The starting design is a 68-residue minibinder that lays its first helix against a largely helical target, an HTH MarR-type domain-containing protein. No experiment stands behind what follows: the structures and the effects on binding are all computed.

The target's sequence is MTSKTTMIQELNQIEARIHQKLRLEFEELFVDELTDKQHIVLDFVERKGGSSPIQIAQQLGITQSAVSQLLNTLEKKEWVRRTINPQNRRELHVELSEKAKTYLENMRKIELAIIEKYYSKLSLEEINTLTSIYTKLDQLIVDQNEGEG

The binder starts as MDYRYSFALFMKFYSLRSAAFFKLFELRERGRFNPEARDLYDRLLNNDLTYKELSEILDRVEDILERA

Predicted complex (target, then binder):
């Protein structure tokens, strides 16, 4: 195992500890019954200002049957409402409930609290260095995924 | 492009999943991957887990690791 590999493994452990500490600090704010897939659907619907089951299925890369099951559960628990699309009466429109909007707002407040409490204490130079490193990695990974093209 | 994984959502679910998987891997490296550990591993592969369910899995994996 090379020295560089060992250093990267140590970095990954540091990141894991940082994530664990932050998660435990805010754990009481994660009190809900949603799964991560359900959260992704809520976030997508919020960003679109409402959506349709077809758009949700396309975005998530799942079948319309699977989306129907997800939406049934979300609607039963009052996370979403399904109504007739006012722009196209043959199409269902999915919107967030007030409970879902409040939930997503609280998740954003947690993110901002973490940034303000901890990341704001890093220098601009440190933040720029991190951004440059991750930007480079992002570009390298995309290039390898295009490999045989 | 129409959705994002926020940092808070990542912290809530992905970091917890990763911690549980790494500890299950550690159990296997120690030769202590018992039937309970295998059941926890199989459950963890389920993408439809709540935060509470993931947290309980991590707690059980840690308990097994401490006794192994």
């Amino acid at each position: 195992m090379t020295s560089k590999t060992t250093m990267i493994q140590e970095l990954n452990q540091i990141e894991a500890r940082i994530h664990q500490k932050l998660r435990l600090e805010f754990e009481e704010l994660f009190v809900d019954e949603l799964t991560d897939k359900q959260h992704i659907v809520l976030d997508f619907v919020e960003r679109k200002g409402g959506s349709s089951p077809i758009q949700i299925a396309q975005q998530l890369g799942i079948t319309q049957s699977a989306v129907s099951q997800l939406l049934n559960t979300l609607e039963k628990k009052e996370w979403v409402r399904r109504t007739i699309n006012p722009q196209n009466r043959r199409e269902l429109h999915v919107e967030l409930s007030e409970k879902a909007k409040t939930y997503l707002e609280n998740m954003r407040k947690i993110e901002l609290a973490i940034i303000e409490k901890y990341y704001s204490k890093l220098s601009l130079e440190e933040i720029n260095t991190l951004t440059s490193i991750y930007t480079k990695l992002d570009q390298l990974i995309v290039d390898q995924n295009e490999g045989e093209g | 492009m129409d959705y994002r994984y926020s940092f808070a959502l990542f912290m809530k679910f992905y970091s917890l999943r990763s911690a549980a998987f790494f500890k299950l891997f550690e159990l296997r490296e120690r030769g202590r991957f018992n039937p309970e550990a295998r059941d926890l591993y199989d459950r963890l592969l389920n993408n439809d887990l709540t935060y509470k369910e993931l947290s309980e899995i991590l707690d059980r994996v840690e308990d097994i690791l401490e006794r192994a």

On that first helix, the binder's F7, A8 and M11 meet a mostly nonpolar surface that includes the target's L22, M107, I110 and I114. The binder's F13 rests on the target's T35 and D36, while Y51, from the third helix, lies against the target's R23, E27 and F30. Each step mutates the incumbent, the best design so far, and is compared with it.

Step 1 is Y3L+F7Y+K12R, and predicted binding is reduced. In the incumbent, Y3 lies against the target's I40, F44 and Q59, F7 against its L22, E111 and I114, and K12 pairs with its D32. The variant has no reliable pose. A new hydroxyl near nonpolar side chains could be costly, but the three mutations cannot be separated.

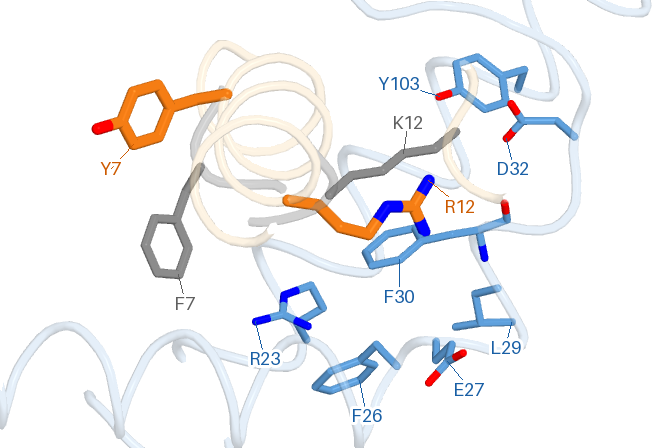
K12R and F7Y laid onto the earlier pose, with old side chains gray, new ones orange and target residues, including F30, D32 and Y103, blue. Each close-up shows one of several predicted models, with close polar atoms joined by dashes; the text goes by what most predictions agree on, which may be fewer bonds.

Step 2, L9K+K12R+R17D, is also expected to hurt. The binder's L9 normally touches the target's H39, and R17 forms a salt bridge with the target's D36. Aspartate at 17 could turn that attraction into repulsion, though with no dependable pose this remains an inference.

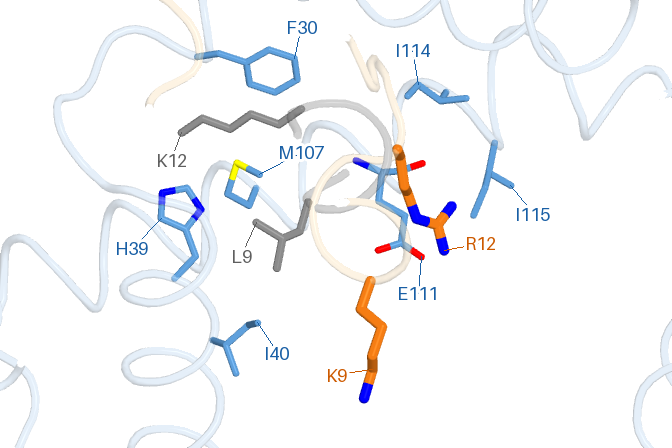
K12R and L9K laid onto the earlier pose, with the target's F30, H39, I40 and M107.

Step 3 makes L9M+F10L+F13L, which is predicted to impair binding. The replacements are all hydrophobic, but the binder gives up the rings that lie on the target's H19 (F10) and its T35 and D36 (F13). Its placement becomes uncertain, suggesting that shape matters here as well as greasiness.

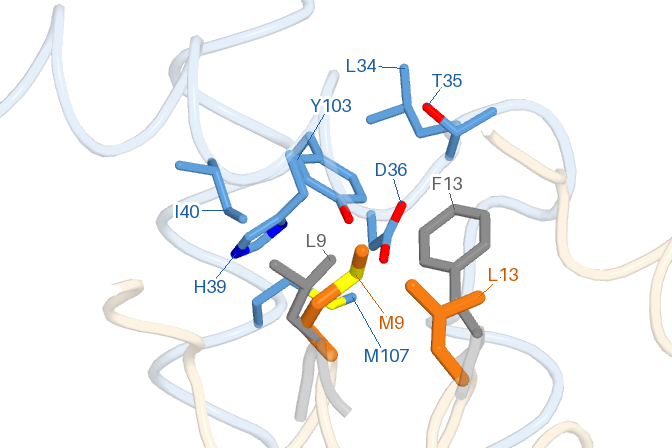
L9M and F13L, with the target's T35, D36, H39 and I40.

With M1K+Y5P+F10W, step 4, predicted binding is essentially unchanged. Tryptophan leans on the target's H19 as phenylalanine does, so position 10 appears to have room for a larger ring. The binder's K1 makes no lasting contact, and P5 only grazes the target's D43 and R47. The starting design remains the incumbent.

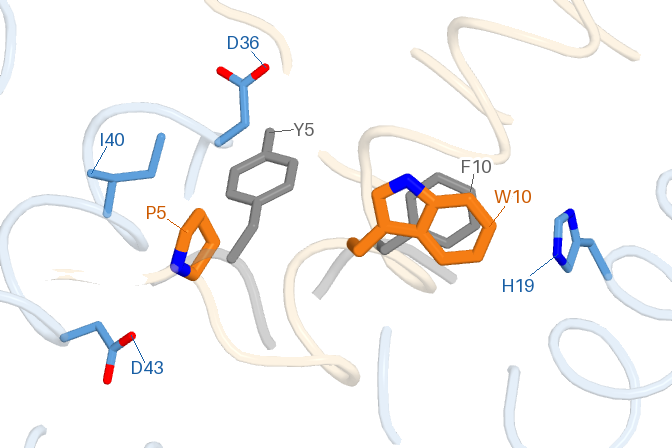
F10W and Y5P, with the target's H19, D36, I40 and D43.

Step 5 brings Y3L+S6I+L9A, and predicted binding falls. The binder loses the ring at 3 and most of the side chain that meets the target's H39, while isoleucine replaces a serine that just brushes the target's E111. No clear pose emerges. Lost packing is a plausible cause, but no single mutation can be blamed.

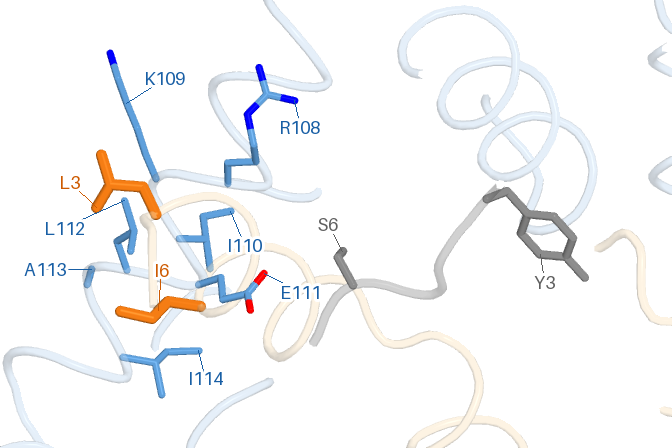
Y3L and S6I laid onto the earlier pose, with the target's I110, E111 and I114.

Step 6, Y5R+A8V, is expected to help. The binder's A8 touches the target's M107 and I110, and valine keeps these while reaching F30 and E111 as well. Its extra methyl groups probably fill space in a mostly hydrophobic patch. Position 5 has no stable contact before or after, so valine is the likelier contributor, although it is not tested alone. Both mutations pass into the new incumbent.

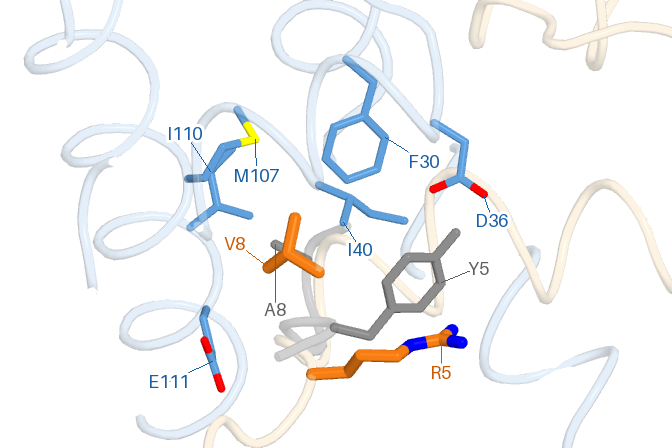
A8V and Y5R, with the target's F30, M107, I110 and E111.

For step 7, S15Q+T50S+Y51E, predicted binding is sharply reduced. In the incumbent, S15 hydrogen-bonds to the target's H19 and R23, T50 touches its L34, and Y51 covers its R23, F30 and V31. The variant finds no convincing pose. Glutamate is a poor substitute for a broad ring on such a surface, though the other mutations may share the cost.

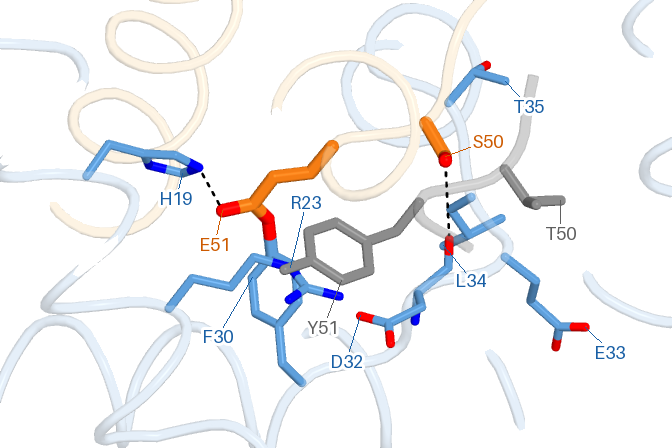
Y51E and T50S, with the target's R23, F30, D32 and L34.

Step 8 is F7W+F13N, and it is expected to hurt badly. The binder's F7 sits among the target's H19, L22, E111, I114 and Y119, where tryptophan may be too large. Asparagine, meanwhile, offers much less surface than F13 spreads over the target's T35, D36 and H39. Either could explain why the pose is no longer well defined.

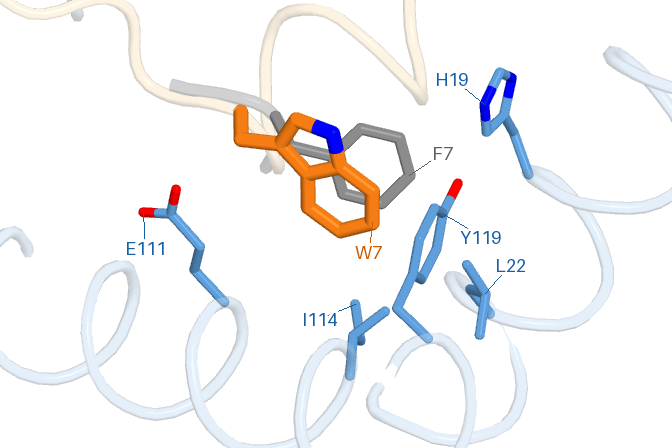
F7W, with the target's H19, L22, E111, I114 and Y119.

Step 9, R4A+K12A+A19P, is predicted to impair binding. The binder's R4 and A19 have no persistent contacts in the incumbent, but K12 engages the target's F30, D32 and Y103. Alanine is too short to stand in for it, and proline at 19 may disrupt the binder's helix. There is no trustworthy pose to tell these explanations apart.

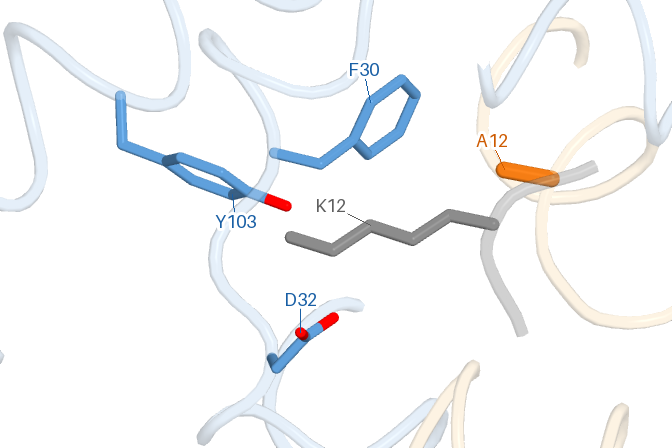
K12A, with the target's F30, D32 and Y103.

In step 10, L9Q+A19E+D48N leaves predicted binding about level. The binder's Q9 still touches the target's H39 and adds hydrogen bonds to it and to D36, while E19 gains a salt bridge with the target's R23. The binder's N48, however, loses the hydrogen bonds that aspartate makes to the target's T35 and the backbone of K37. Gains and losses may cancel, and nothing is kept.

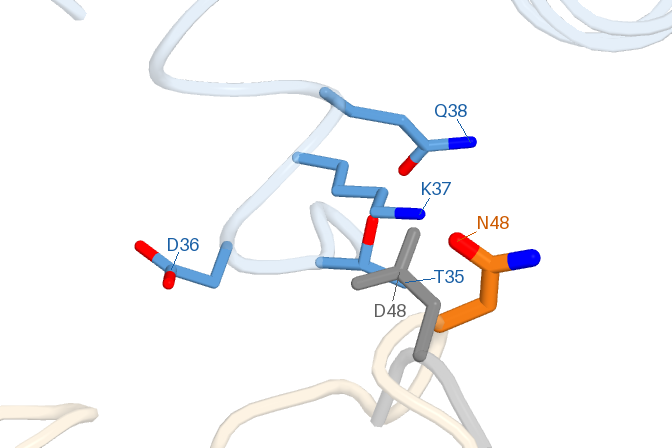
D48N, with the target's T35, D36, K37 and Q38.

Step 11 tests A19E alone, and predicted binding is again about the same. The salt bridge to the target's R23 appears where alanine has no regular partner, but the binder's M11 slips off the target's R23 and F30, and K12 loses a hydrogen bond to the F30 backbone. An added charge pair need not give a net gain, and the incumbent stays.

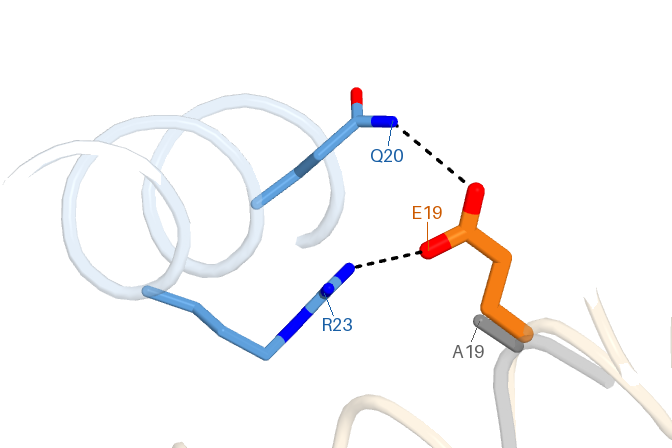
A19E, with the target's Q20 and R23.

Step 12 is M11I, and predicted binding is improved. Isoleucine keeps methionine's contacts with the target's H19, L22, R23 and F30 but no longer reaches I114, and the binder's F7 and V8 also lose some packing. The contacts therefore do not explain the gain. Perhaps a stiffer, branched side chain gives up less freedom on binding. I11 joins the incumbent.

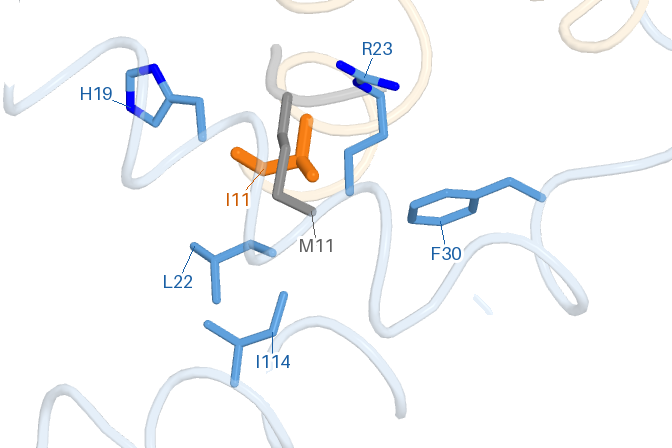
M11I, with the target's H19, L22, R23, F30 and I114.

Step 13 combines L16A+A19E, with no real change in predicted binding. Alanine at 16 still touches the target's R23, so leucine's bulk seems dispensable. The binder's E19 pairs with that arginine and hydrogen-bonds to the target's Q20, but R17 loses its salt bridge to the target's D36. The pair is not adopted at this step.

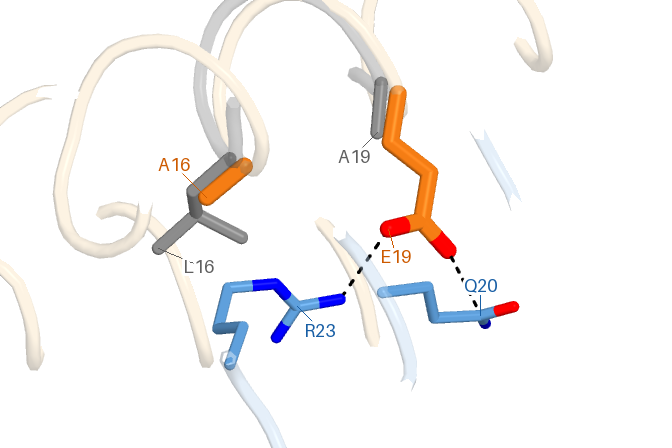
A19E and L16A, with the target's Q20 and R23.

Step 14, L9M+K12S+D48A, is predicted to impair binding severely. Serine is too short to cover the target's F30 as K12 does, and alanine lacks the carboxylate with which D48 holds the target's T35 and K37 backbone. The binder's contact with H39 and I40 at position 9 is altered too. Weakening several sites at once may be why no reliable pose remains.

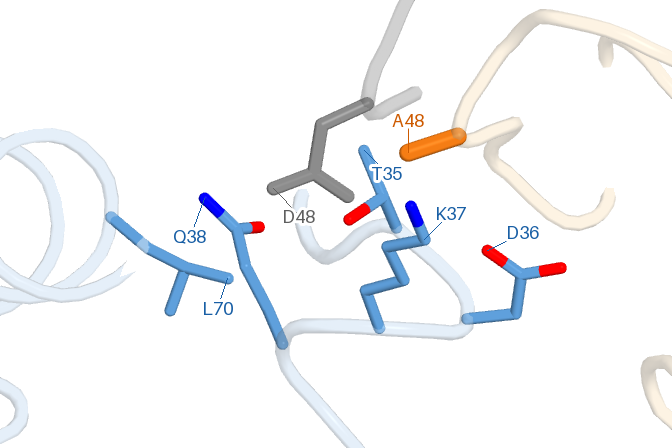
D48A, with the target's T35, D36, K37 and Q38.

With F13E+L16M+Y51S in step 15, predicted binding drops steeply. The binder loses the rings of F13, on the target's T35, D36 and H39, and Y51, on its R23, E27, F30 and V31. Glutamate at 13 would also bring negative charge near the target's D36. The pose is unresolved, but the result fits the earlier losses involving these aromatic positions.

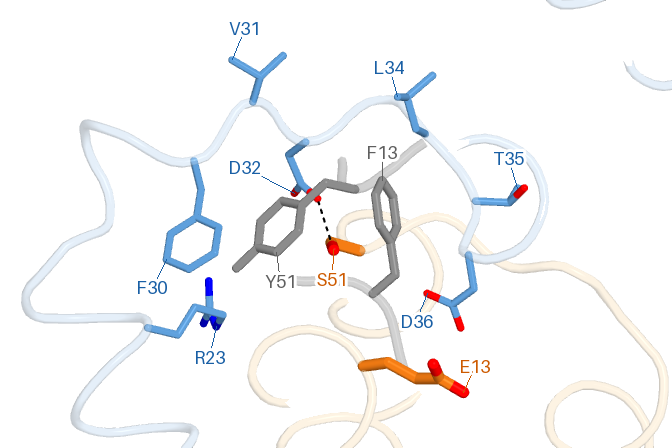
Y51S and F13E, with the target's R23, F30, D32, T35 and D36.

Step 16, K12M+L16A+A19E, is expected to help. It differs from the neutral step 13 only by K12M, so methionine earns the credit in this background. Lysine's salt bridge to the target's D32 and hydrogen bond to Y103 disappear, and methionine instead nestles against the target's R23, F26, E27 and F30. A long, uncharged side chain apparently suits this site better, which also fits the losses in variants carrying arginine, alanine or serine. All three mutations are carried forward.

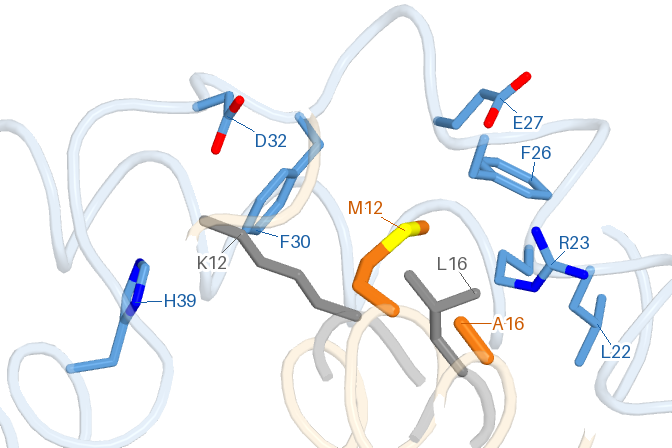
K12M and L16A, with the target's R23, F26, E27, F30 and D32.

Step 17 makes R4N+L9T+S55K, and predicted binding is improved. The binder's N4 touches the target's I40 and hydrogen-bonds to Q59, where arginine has no steady partner, and T9 keeps the contact with the target's H39. The binder's K55, unlike serine, reaches the target's E27 for a salt bridge, despite lying near its R23. The binder's D48 and L49 also gain hydrogen bonds to the target's D36 backbone. The benefit belongs to the three mutations together, and they enter the incumbent.

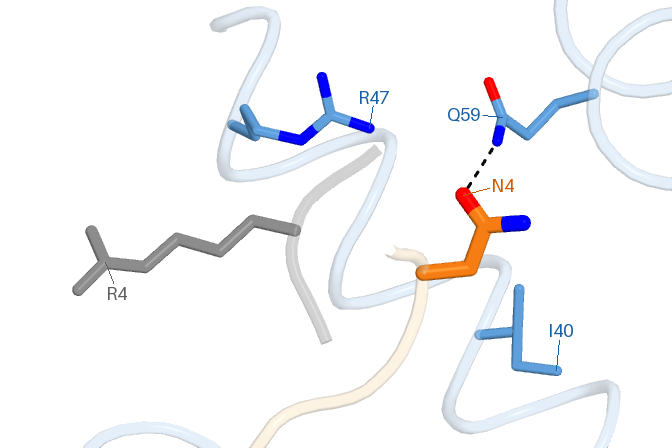
R4N, with the old binder laid onto the new pose beside the target's I40, R47 and Q59.

Step 18 is F13R+S15G, and predicted binding is greatly reduced. Arginine forms salt bridges with the target's D32 and D36 but gives up phenylalanine's packing on F30 and H39, and the binder's F10 leaves the target's H19. Position 15 makes only glancing contact either way, though glycine may loosen the helix. The new charge pairs apparently cannot make up for what the two mutations remove.

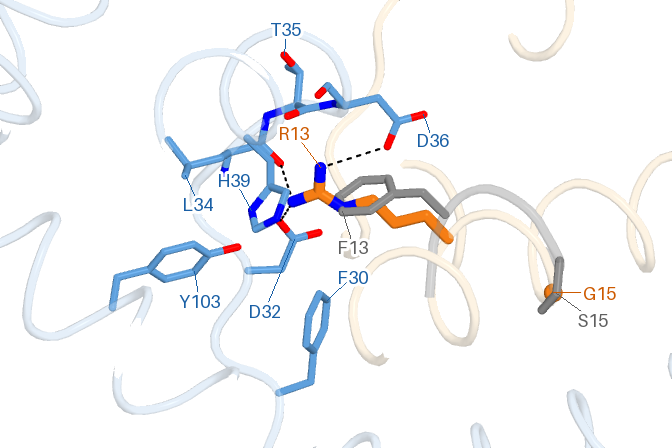
F13R and S15G, with the target's F30, D32, D36 and H39.

Step 19, A16D alone, is expected to hurt considerably. Aspartate keeps alanine's contact with the target's R23 and adds a salt bridge. However, the binder's Y51 loses its hydrogen bond to that arginine, and E19 and D48 each lose some contact with the target. Aspartate may compete for an arginine that is already well engaged, and it is also a poor helix former.

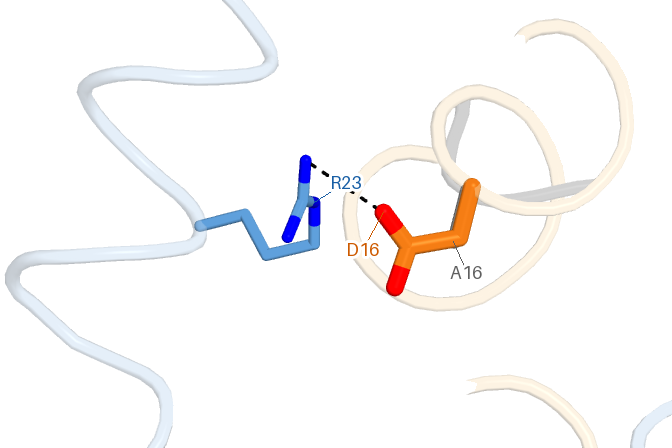
A16D, with the target's R23.

The best design is thus the one from step 17, carrying R4N+Y5R+A8V+L9T+I11 in place of M11, together with K12M+L16A+A19E+S55K. Its modelled interface is confident, and its predicted binding is much improved over the start.

Its sequence is MDYNRSFVTFIMFYSARSEAFFKLFELRERGRFNPEARDLYDRLLNNDLTYKELKEILDRVEDILERA

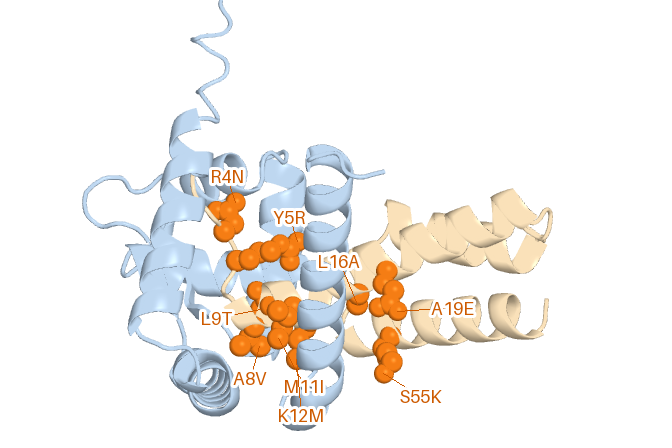
The final complex, with the target pale blue, the binder pale orange and side chains that differ from the start as orange spheres.

For this target, the predictions favor a hydrophobic face on the binder's first helix. That means phenylalanine at 7 against the target's I114 and Y119, valine at 8 against M107 and I110, isoleucine at 11 against H19 and L22, and methionine at 12 against F26 and F30. They also favor rings at binder positions 10, 13 and 51. Tryptophan is tolerated at 10, whereas every variant replacing F7, F13 or Y51 fares worse, although always with other mutations present.

Around that core, the favored design uses polar side chains: N4 for the target's Q59, D48 for its T35 to K37 stretch, and K55 for its E27. Binder position 9 can be polar, 16 can be as small as alanine, and glutamate at 19 is tolerated. The predictions argue against aspartate at 16, very short side chains at 12, and trading aromatic packing for charge. A new salt bridge seems worth having only when the contacts around it survive.